Researcher: A glutamine at the end of a helix, flanked by charged residues, marks this site on dUTPase from Liquorilactobacillus. The binder is a nanobody.

Target sequence: MKVEEKNYLDVKKMLDAARLQRTTGQPSFGQQRDTALFFELNVRLAELLGNFNRKKGIDFMDDFCLSAAAFLKIANEKKWTYLVLLTDKKISILEQKDKSKFIAQDYLILQKMLNKSYFERNAPAFVHAWHIFIKLGLVDFKFSATEIENAFLKKLMEGKKN

Starting nanobody: EVQLVESGGGLVQPGGSLRLSCAASGFTVEDSSMSWVRQAPGKGLEWIGRIFASGRTRYNPSLKSLVTISRDNSKNTLYLQMNSLRAEDTATYYCAKRRPDYYYDSDDPDDYYWGQGTTVTVSS

Computed backbone of the complex, before any changes:
């Protein structure tokens, strides 16, 4: 019988790793910094979901982790870190969702929520987008919580070597 | 329309094995999270385990050494394999599929579709 997998994704550790990741050419440009972070997330999500929809490649973990990092950098910047934490119960609920019937619609929903988050300073919309994104990883991309956490932390350490 | 039909129940001797089936219609088993639940006579519902759309499984810790959940996607059917059966395993066994609930929390049994159940009796 299977060893129980971790139901908990350690987002606090992932937030810390994203905060410590070196970024070049990032001076304190208040509004421009927020805009750049949301733009980067949008670019990462379009690449991830666009490639998945076109079935270009079969291992999307790196792109998923880059998108996760873009989410968490926004959470760190906006001081929404406690809102993006994921309990065992939340992971279980997301993991029980059905596969998306049409992944392109998920992208449009994400875009809607992130635009609402940016233009209306709407933290609940950001959290909603984060939950949709994690569900896509657990259900549609078939990553376990453990796989996501390990790959994310490894990816950010690779960035330090370059 | 979602329908779930369990089968494979019956009388089995202690120590025996049994495989239960859950034929599904109105949705695709491969794309869905599905569960097995049982109810012993005069007792409440006891969750046995789940299979997620990803194909991963999770079991009730007290039962995990005795049961295996699988699916045959070509037949749109969910299975429960039970081994080393004992009298306390006598129960009605149900498969369940969670109703679509877009990003809301719910552990409520009313948020599931249920089959009619199949009865397993373990006795000498």
């Amino acid at each position: 019988m299977k060893v129980e997998e971790k139901n908990y994704l350690d987002v606090k550790k992932m937030l810390d790793a994203a905060r410590l990741q070196r970024t070049t050419g990032q001076p304190s440009f208040g509004q421009q910094r927020d805009t750049a972070l949301f733009f980067e997330l949008n670019v990462r999500l379009a690449e991830l979901l666009g490639n998945f929809n076109r079935k270009k490649g079969i291992d999307f973990m790196d792109d998923f982790c880059l998108s996760a990092a873009a989410f968490l950098k926004i959470a760190n910047e906006k001081k929404w870190t406690y809102l993006v934490l994921l309990t065992d119960k939340k992971i279980s609920i997301l993991e029980q969702k059905d596969k998306s019937k049409f992944i392109a619609q998920d992208y449009l929903i994400l875009q809607k929520m992130l635009n609402k988050s940016y233009f209306e300073r709407n933290a609940p919309a950001f959290v909603h987008a984060w939950h949709i994104f994690i569900k896509l990883g657990l259900v549609d991309f078939k990553f376990s919580a453990t796989e996501i956490e390990n790959a994310f932390l490894k990816k950010l350490m690779e960035g330090k070597k370059n | 329309e979602v329908q779930l039909v369990e089968s494979g129940g019956g009388l089995v001797q202690p120590g025996g094995s049994l495989r239960l089936s859950c034929a599904a219609s109105g949705f695709t088993v491969e794309d869905s999270s599905m569960s097995w639940v049982r109810q012993a006579p005069g007792k409440g519902l006891e969750w046995i385990g789940r299979i997620f759309a990803s194909g991963r499984t999770r079991y009730n810790p007290s039962l995990k050494s005795l049961v295996t959940i699988s699916r045959d996607n070509s037949k749109n059917t969910l299975y429960l394999q039970m081994n080393s059966l004992r009298a306390e395993d006598t129960a009605t066994y149900y498969c369940a599929k969670r109703r679509p609930d877009y990003y809301y929390d719910s552990d409520d049994p009313d948020d599931y579709y249920w089959g009619q159940g199949t009865t397993v009796t373990v006795s000498s």

How should I read the variants?

Modeller: All structures and binding effects here are computed, not measured. Each variant is compared with the running best. Numbering is sequential along each chain, with no antibody scheme, and that glutamine is target Gln96.

Researcher: What does Phe52Leu do in the binder's CDR2?

Modeller: The starting design has no reliable pose, so Phe52's contacts are unknown. The mutation is predicted to improve binding and becomes the running best. Leu52 rests against target Glu95 and Gln96, where a smaller aliphatic side chain may fit more easily than a ring.

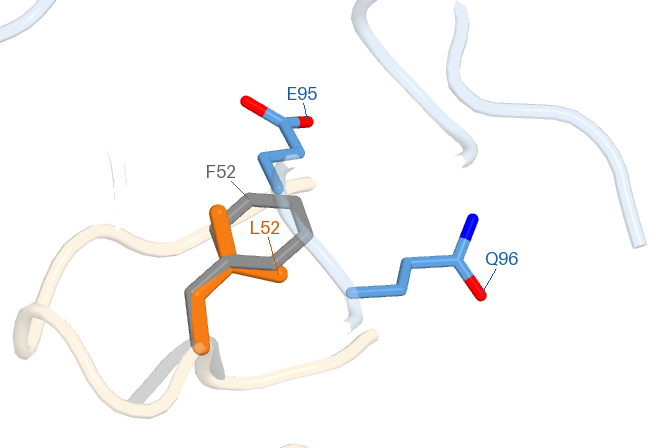
Phe52Leu beside target Glu95 and Gln96, with the old side chain gray, the new one orange and target residues blue. Dashes in these pictures mark polar contacts in a single prediction; only those that persist from model to model count as bonds in the text.

Researcher: And Tyr103Asp in CDR3, where the tyrosine grazes target Lys97?

Modeller: Predicted binding is about the same, so Tyr103 stays. The aspartate finds no lasting partner, while binder Arg58 loses a salt bridge to target Glu5 and binder Asp105 leaves target Ile93. The contacts don't explain why those losses are tolerated.

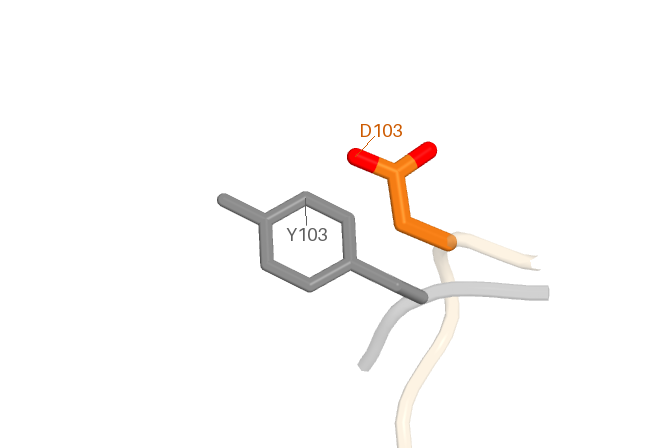
Tyr103Asp, with no target residue near enough to be drawn.

Researcher: What about Arg56Phe in CDR2?

Modeller: Arg56 hydrogen-bonds to the backbone of target Lys142, lies against Ser144 and forms a salt bridge with Glu147. The swap is computed to be roughly neutral and is not kept. The ring covers target Phe143 and Ser144, perhaps compensating for the lost polar contacts.

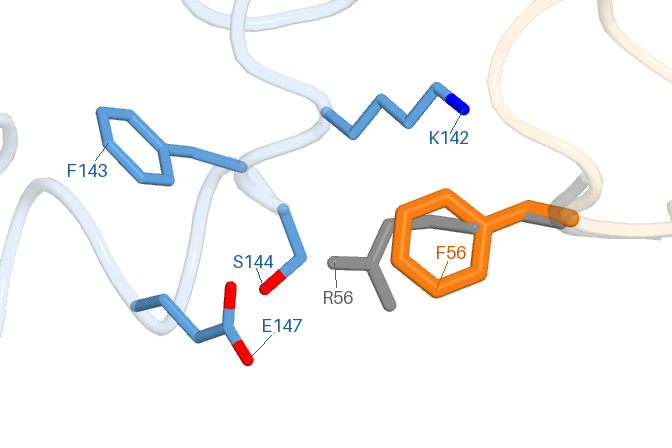
Arg56Phe with target Lys142, Phe143, Ser144 and Glu147.

Researcher: The binder's own Lys97, in CDR3, forms a salt bridge with target Asp98. How does Lys97Arg fare?

Modeller: It is expected to make little difference, and lysine remains. Arginine makes the same bridge, suggesting that either positive side chain serves.

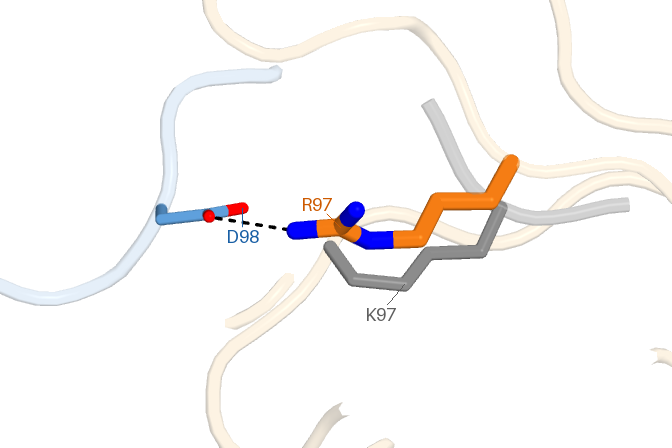
Binder Lys97Arg beside target Asp98.

Researcher: In CDR1, Ser33 sits against target Gln96. What happens with Ser33Thr?

Modeller: Predicted binding hardly moves, so serine stays. Threonine keeps that contact, hydrogen-bonds to the Gln96 backbone and adds a backbone hydrogen bond with target Asp98. Binder Arg58 loses its bridge to target Glu5, which may offset the gains.

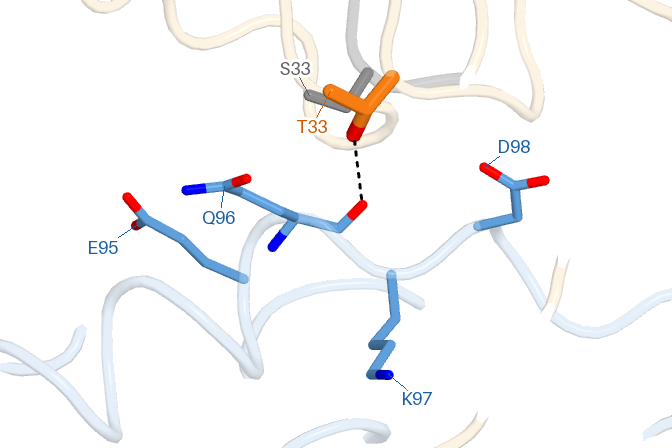
Ser33Thr with target Glu95, Gln96, Lys97 and Asp98.

Researcher: Tyr104 in CDR3 only brushes target Ile93 and Lys97. What of Tyr104Ser?

Modeller: This variant is expected to be a stronger binder and becomes the running best. Serine touches the same residues just as lightly, but its neighbours rearrange: binder Asp107 replaces Asp105 against target Ile93, and binder Tyr112 hydrogen-bonds to target Gln96. Removing the bulky ring probably lets the loop settle differently.

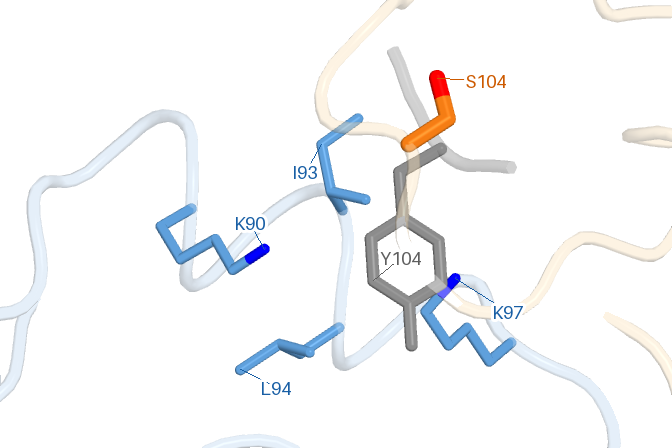
Tyr104Ser with target Lys90, Ile93, Leu94 and Lys97.

Researcher: Binder Tyr103 now leans on target His128. What does Tyr103Phe change?

Modeller: Predicted binding is essentially unchanged, and tyrosine is retained. Phenylalanine meets His128 too, so the hydroxyl seems to add little.

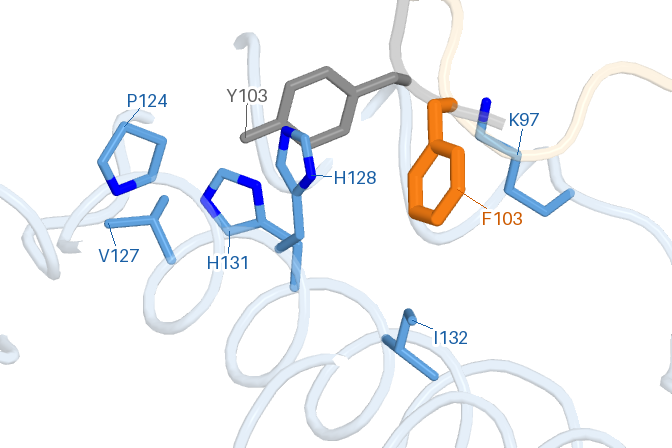
Tyr103Phe with target residues including Lys97, His128 and His131.

Researcher: Suppose Tyr103Asp comes together with Asp111Gly, also in CDR3?

Modeller: Beforehand, Tyr103 lies on target His128 and Asp111 has no stable target contact. Predicted binding is much stronger, and both mutations enter the running best. Asp103 forms a salt bridge with target Lys97, while Gly111 has no steady partner. Binder Asp105 loses a bridge to target Lys90, and binder Asp107 leaves target Ile93.

Glycine might free the loop or ease repulsion among its aspartates. However, Tyr103Asp alone was neutral before Ser104 was present, so neither mutation can be credited separately.

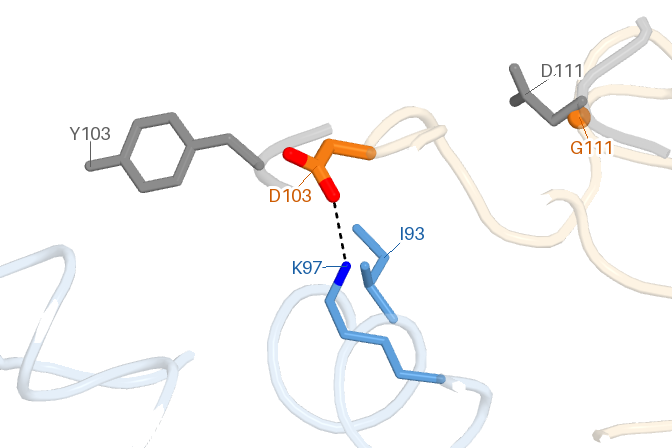
Tyr103Asp and Asp111Gly with target Ile93 and Lys97, the old binder laid onto the new pose.

Researcher: What about Tyr112Gln, at the CDR3 tyrosine that hydrogen-bonds to target Gln96?

Modeller: It is predicted to impair binding and is dropped. Gln112 makes no persistent contact, and the pose shifts. Binder Asp105 reaches target Lys90 and His128, but target Lys97 loses binder Asp103 and ends up near the like charge of binder Arg98. The tyrosine may help hold an orientation that pairs the charges well.

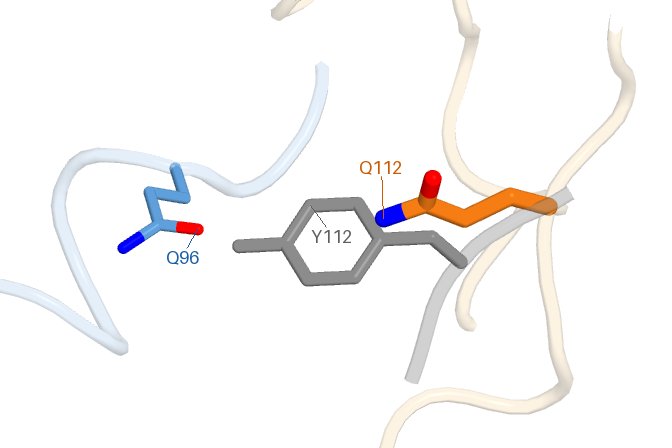
Tyr112Gln beside target Gln96.

Researcher: Back at binder Ser33, against target Gln96, how does Ser33Asp compare?

Modeller: It is computed to be highly unfavorable, so Ser33 stays. No dependable pose remains from which to read contacts. Since threonine is tolerated, the likely trouble is placing a negative charge in a snug spot near target Glu95.

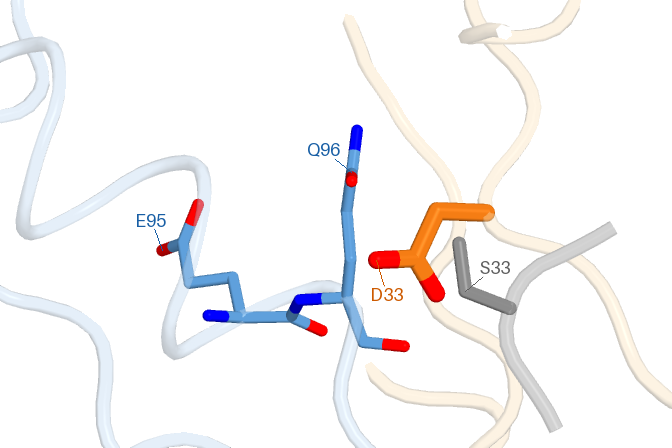
Ser33Asp with target Glu95 and Gln96.

Researcher: In the running best, CDR3's Asp105 forms a salt bridge with target Lys89. What does Asp105Ala do?

Modeller: It is expected to help and is carried forward. Alanine nestles against target Lys89 and Ile93, and binder Arg98 takes over from Tyr112 in hydrogen-bonding to target Gln96. An exposed salt bridge often contributes little, and a methyl group may better suit the isoleucine and the lysine's hydrocarbon stem.

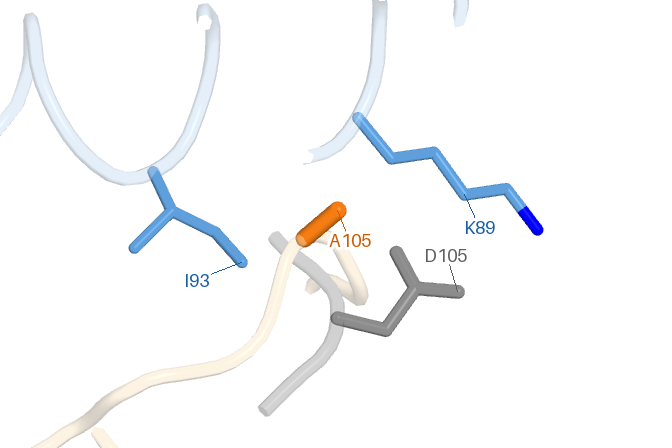
Asp105Ala with target Lys89 and Ile93.

Researcher: Binder Ser104 now just skims target Ile93. What if Ser104Tyr restores the ring?

Modeller: Predicted binding is far weaker, and serine is kept. Tyrosine also only skims Ile93. Binder Asp31 gains a bridge to target Lys99, but binder Arg50 and Arg98 lose their packing with target Met1 and Gln96, respectively, and the bridge from binder Asp103 to target Lys97 breaks. In both directions, bulk here appears to act through the surrounding interface.

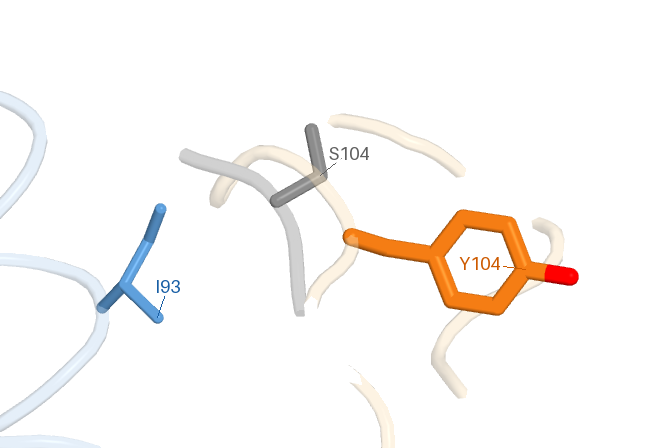
Ser104Tyr beside target Ile93.

Researcher: And Ser32Asn in CDR1, where serine lightly touches target Asp98?

Modeller: That is expected to hurt badly and is not adopted. Asparagine's contact is equally slight, but binder Lys97 loses its salt bridge to Asp98. The larger side chain may crowd that pair apart.

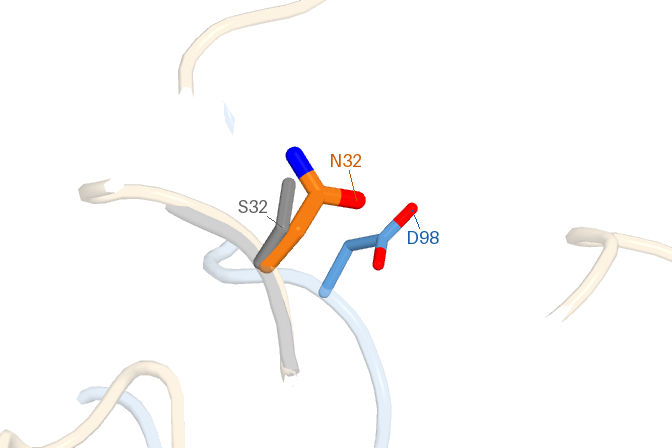
Ser32Asn beside target Asp98.

Researcher: Asp107 in CDR3 lies against target Met1 and hydrogen-bonds to its backbone. How does Asp107Ala fare?

Modeller: The variant is expected to be a weaker binder, so aspartate stays. Alanine has no steady contact, and binder Arg50 also leaves Met1, although binder Asp31 gains a bridge to target Lys99. The carboxylate probably helps anchor the target's amino terminus, as a methyl group cannot.

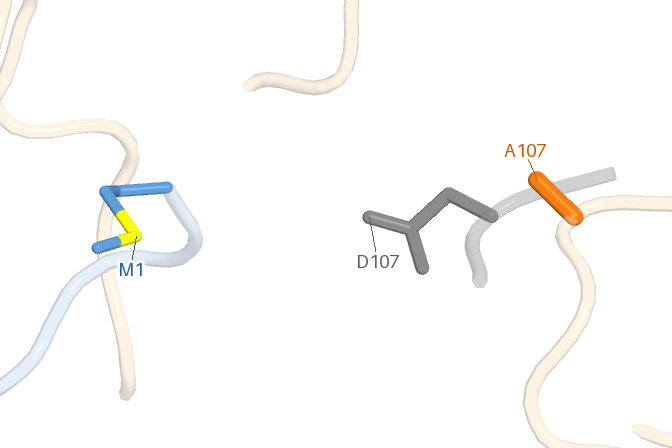
Asp107Ala beside target Met1.

Researcher: What about combining Leu52Phe and Arg56Phe?

Modeller: Leu52 sits on target Glu95 and Gln96, while Arg56 engages target Lys142, Ser144 and Glu147. The pair is predicted to impair binding greatly, and neither is kept. Phe52 retains leucine's partners, and Phe56 lies along target residues 142 to 144 without arginine's polar bonds. Binder Arg58 and Ser106 gain contacts, but binder Ala105 leaves target Lys89 and Ile93, and binder Arg98 loses its hydrogen bond to Gln96. The earlier single mutations point toward Phe52, though this variant cannot separate the two.

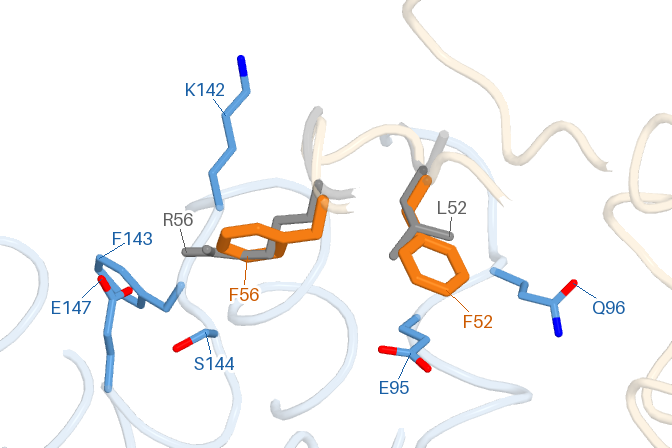
Leu52Phe and Arg56Phe with target Glu95, Gln96, Lys142, Phe143, Ser144 and Glu147.

Researcher: And Leu52Phe with Asp31Asn in CDR1?

Modeller: Asp31 rests on target Lys99, their backbones hydrogen-bonded, and Leu52 meets target Glu95 and Gln96. This combination is computed to be very unfavorable and is set aside. Both new residues preserve those contacts. However, binder Trp47 and Arg50 leave target Met1, and binder Arg56 trades target Glu147 for Glu95 and the backbones of Leu138 and Phe143. The ring may displace CDR2, but the lost charge at position 31 could also matter.

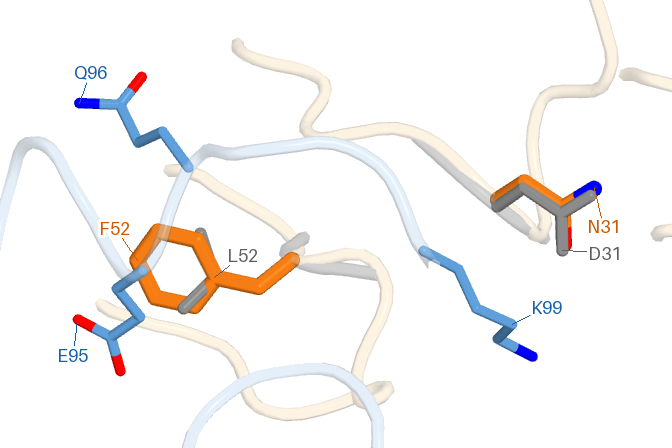
Asp31Asn and Leu52Phe with target Glu95, Gln96 and Lys99.

Researcher: Ala53 in CDR2 is just within reach of target Lys97, Lys99 and Val139. What does Ala53Gln do?

Modeller: Predicted binding is much weaker, so alanine remains. Glutamine hydrogen-bonds to the backbones of target Gln96 and Lys97 and presses against Lys99 and Val139, while binder Asp31 and Tyr112 gain polar contacts. Yet binder Arg50 leaves target Met1, and Gln96 loses its packing with binder Leu52 and its hydrogen bond with binder Arg98. Accommodating the longer side chain seems to cost more than it earns.

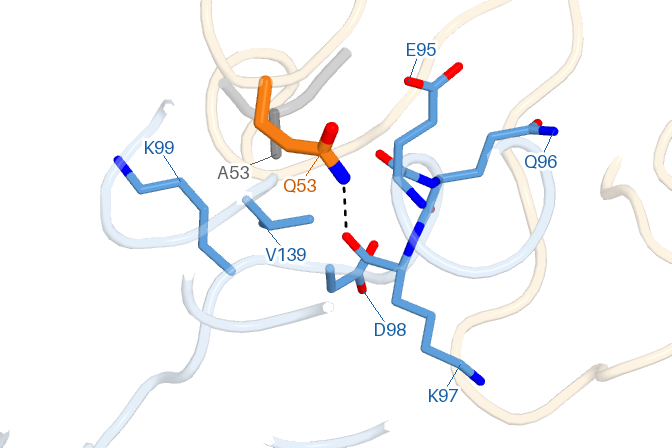
Ala53Gln with target residues Glu95 through Lys99 and Val139.

Researcher: What about Asp31Glu, at the binder's contact with target Lys99?

Modeller: It is expected neither to help nor to hurt, and Asp31 stays. Glutamate keeps the packing and the backbone hydrogen bond, which plausibly depend little on side-chain length.

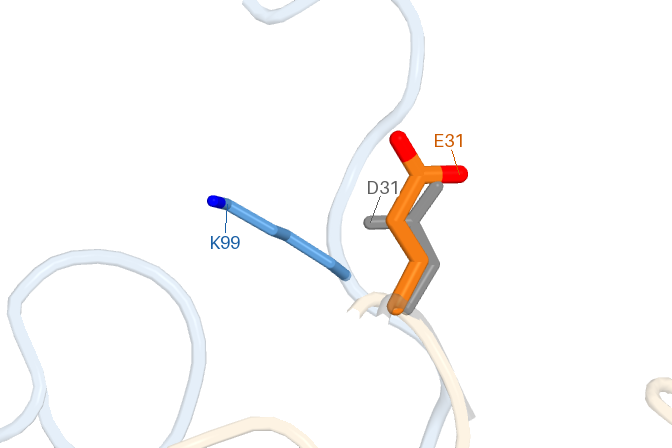
Asp31Glu beside target Lys99.

Researcher: Which design is best overall?

Modeller: The one carrying Phe52Leu, Tyr103Asp, Tyr104Ser, Asp105Ala and Asp111Gly. It is expected to be a far stronger binder than the start, and its interface is modelled with confidence.

Final sequence: EVQLVESGGGLVQPGGSLRLSCAASGFTVEDSSMSWVRQAPGKGLEWIGRILASGRTRYNPSLKSLVTISRDNSKNTLYLQMNSLRAEDTATYYCAKRRPDYDSASDDPDGYYWGQGTTVTVSS

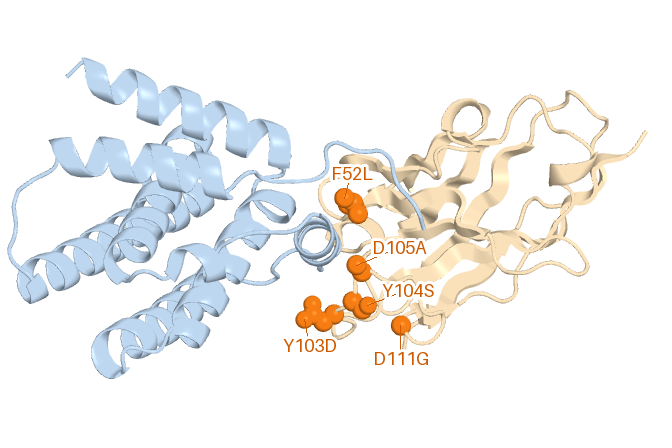
The final complex, with the target pale blue, the binder pale orange and side chains that differ from the start as orange spheres.

Researcher: So what does this target want from a binder?

Modeller: The predictions favor surrounding target Gln96 with binder Ser33, Arg50, Leu52 and Arg98, the arginines supplying hydrogen bonds. Around that centre they favor complementary charges: binder Arg56, Arg58, Lys64 and Lys97 pair with target Glu147, Glu95, Glu4 and Asp98, respectively, and binder Asp103 pairs with target Lys97. Binder Asp107 holds target Met1 alongside Trp47 and Arg50, while a small nonpolar residue at binder position 105 suits target Lys89 and Ile93.

Some binder positions allow latitude, with glutamate at 31, threonine at 33, phenylalanine at 56 and arginine at 97 each tolerated singly. The predictions disfavor rings at 52 and 104, larger side chains at 32 and 53, a negative charge at 33, alanine at 107 and glutamine at 112. They favor side chains that leave the neighbouring contacts in place over those that add bonds of their own at their neighbours' expense.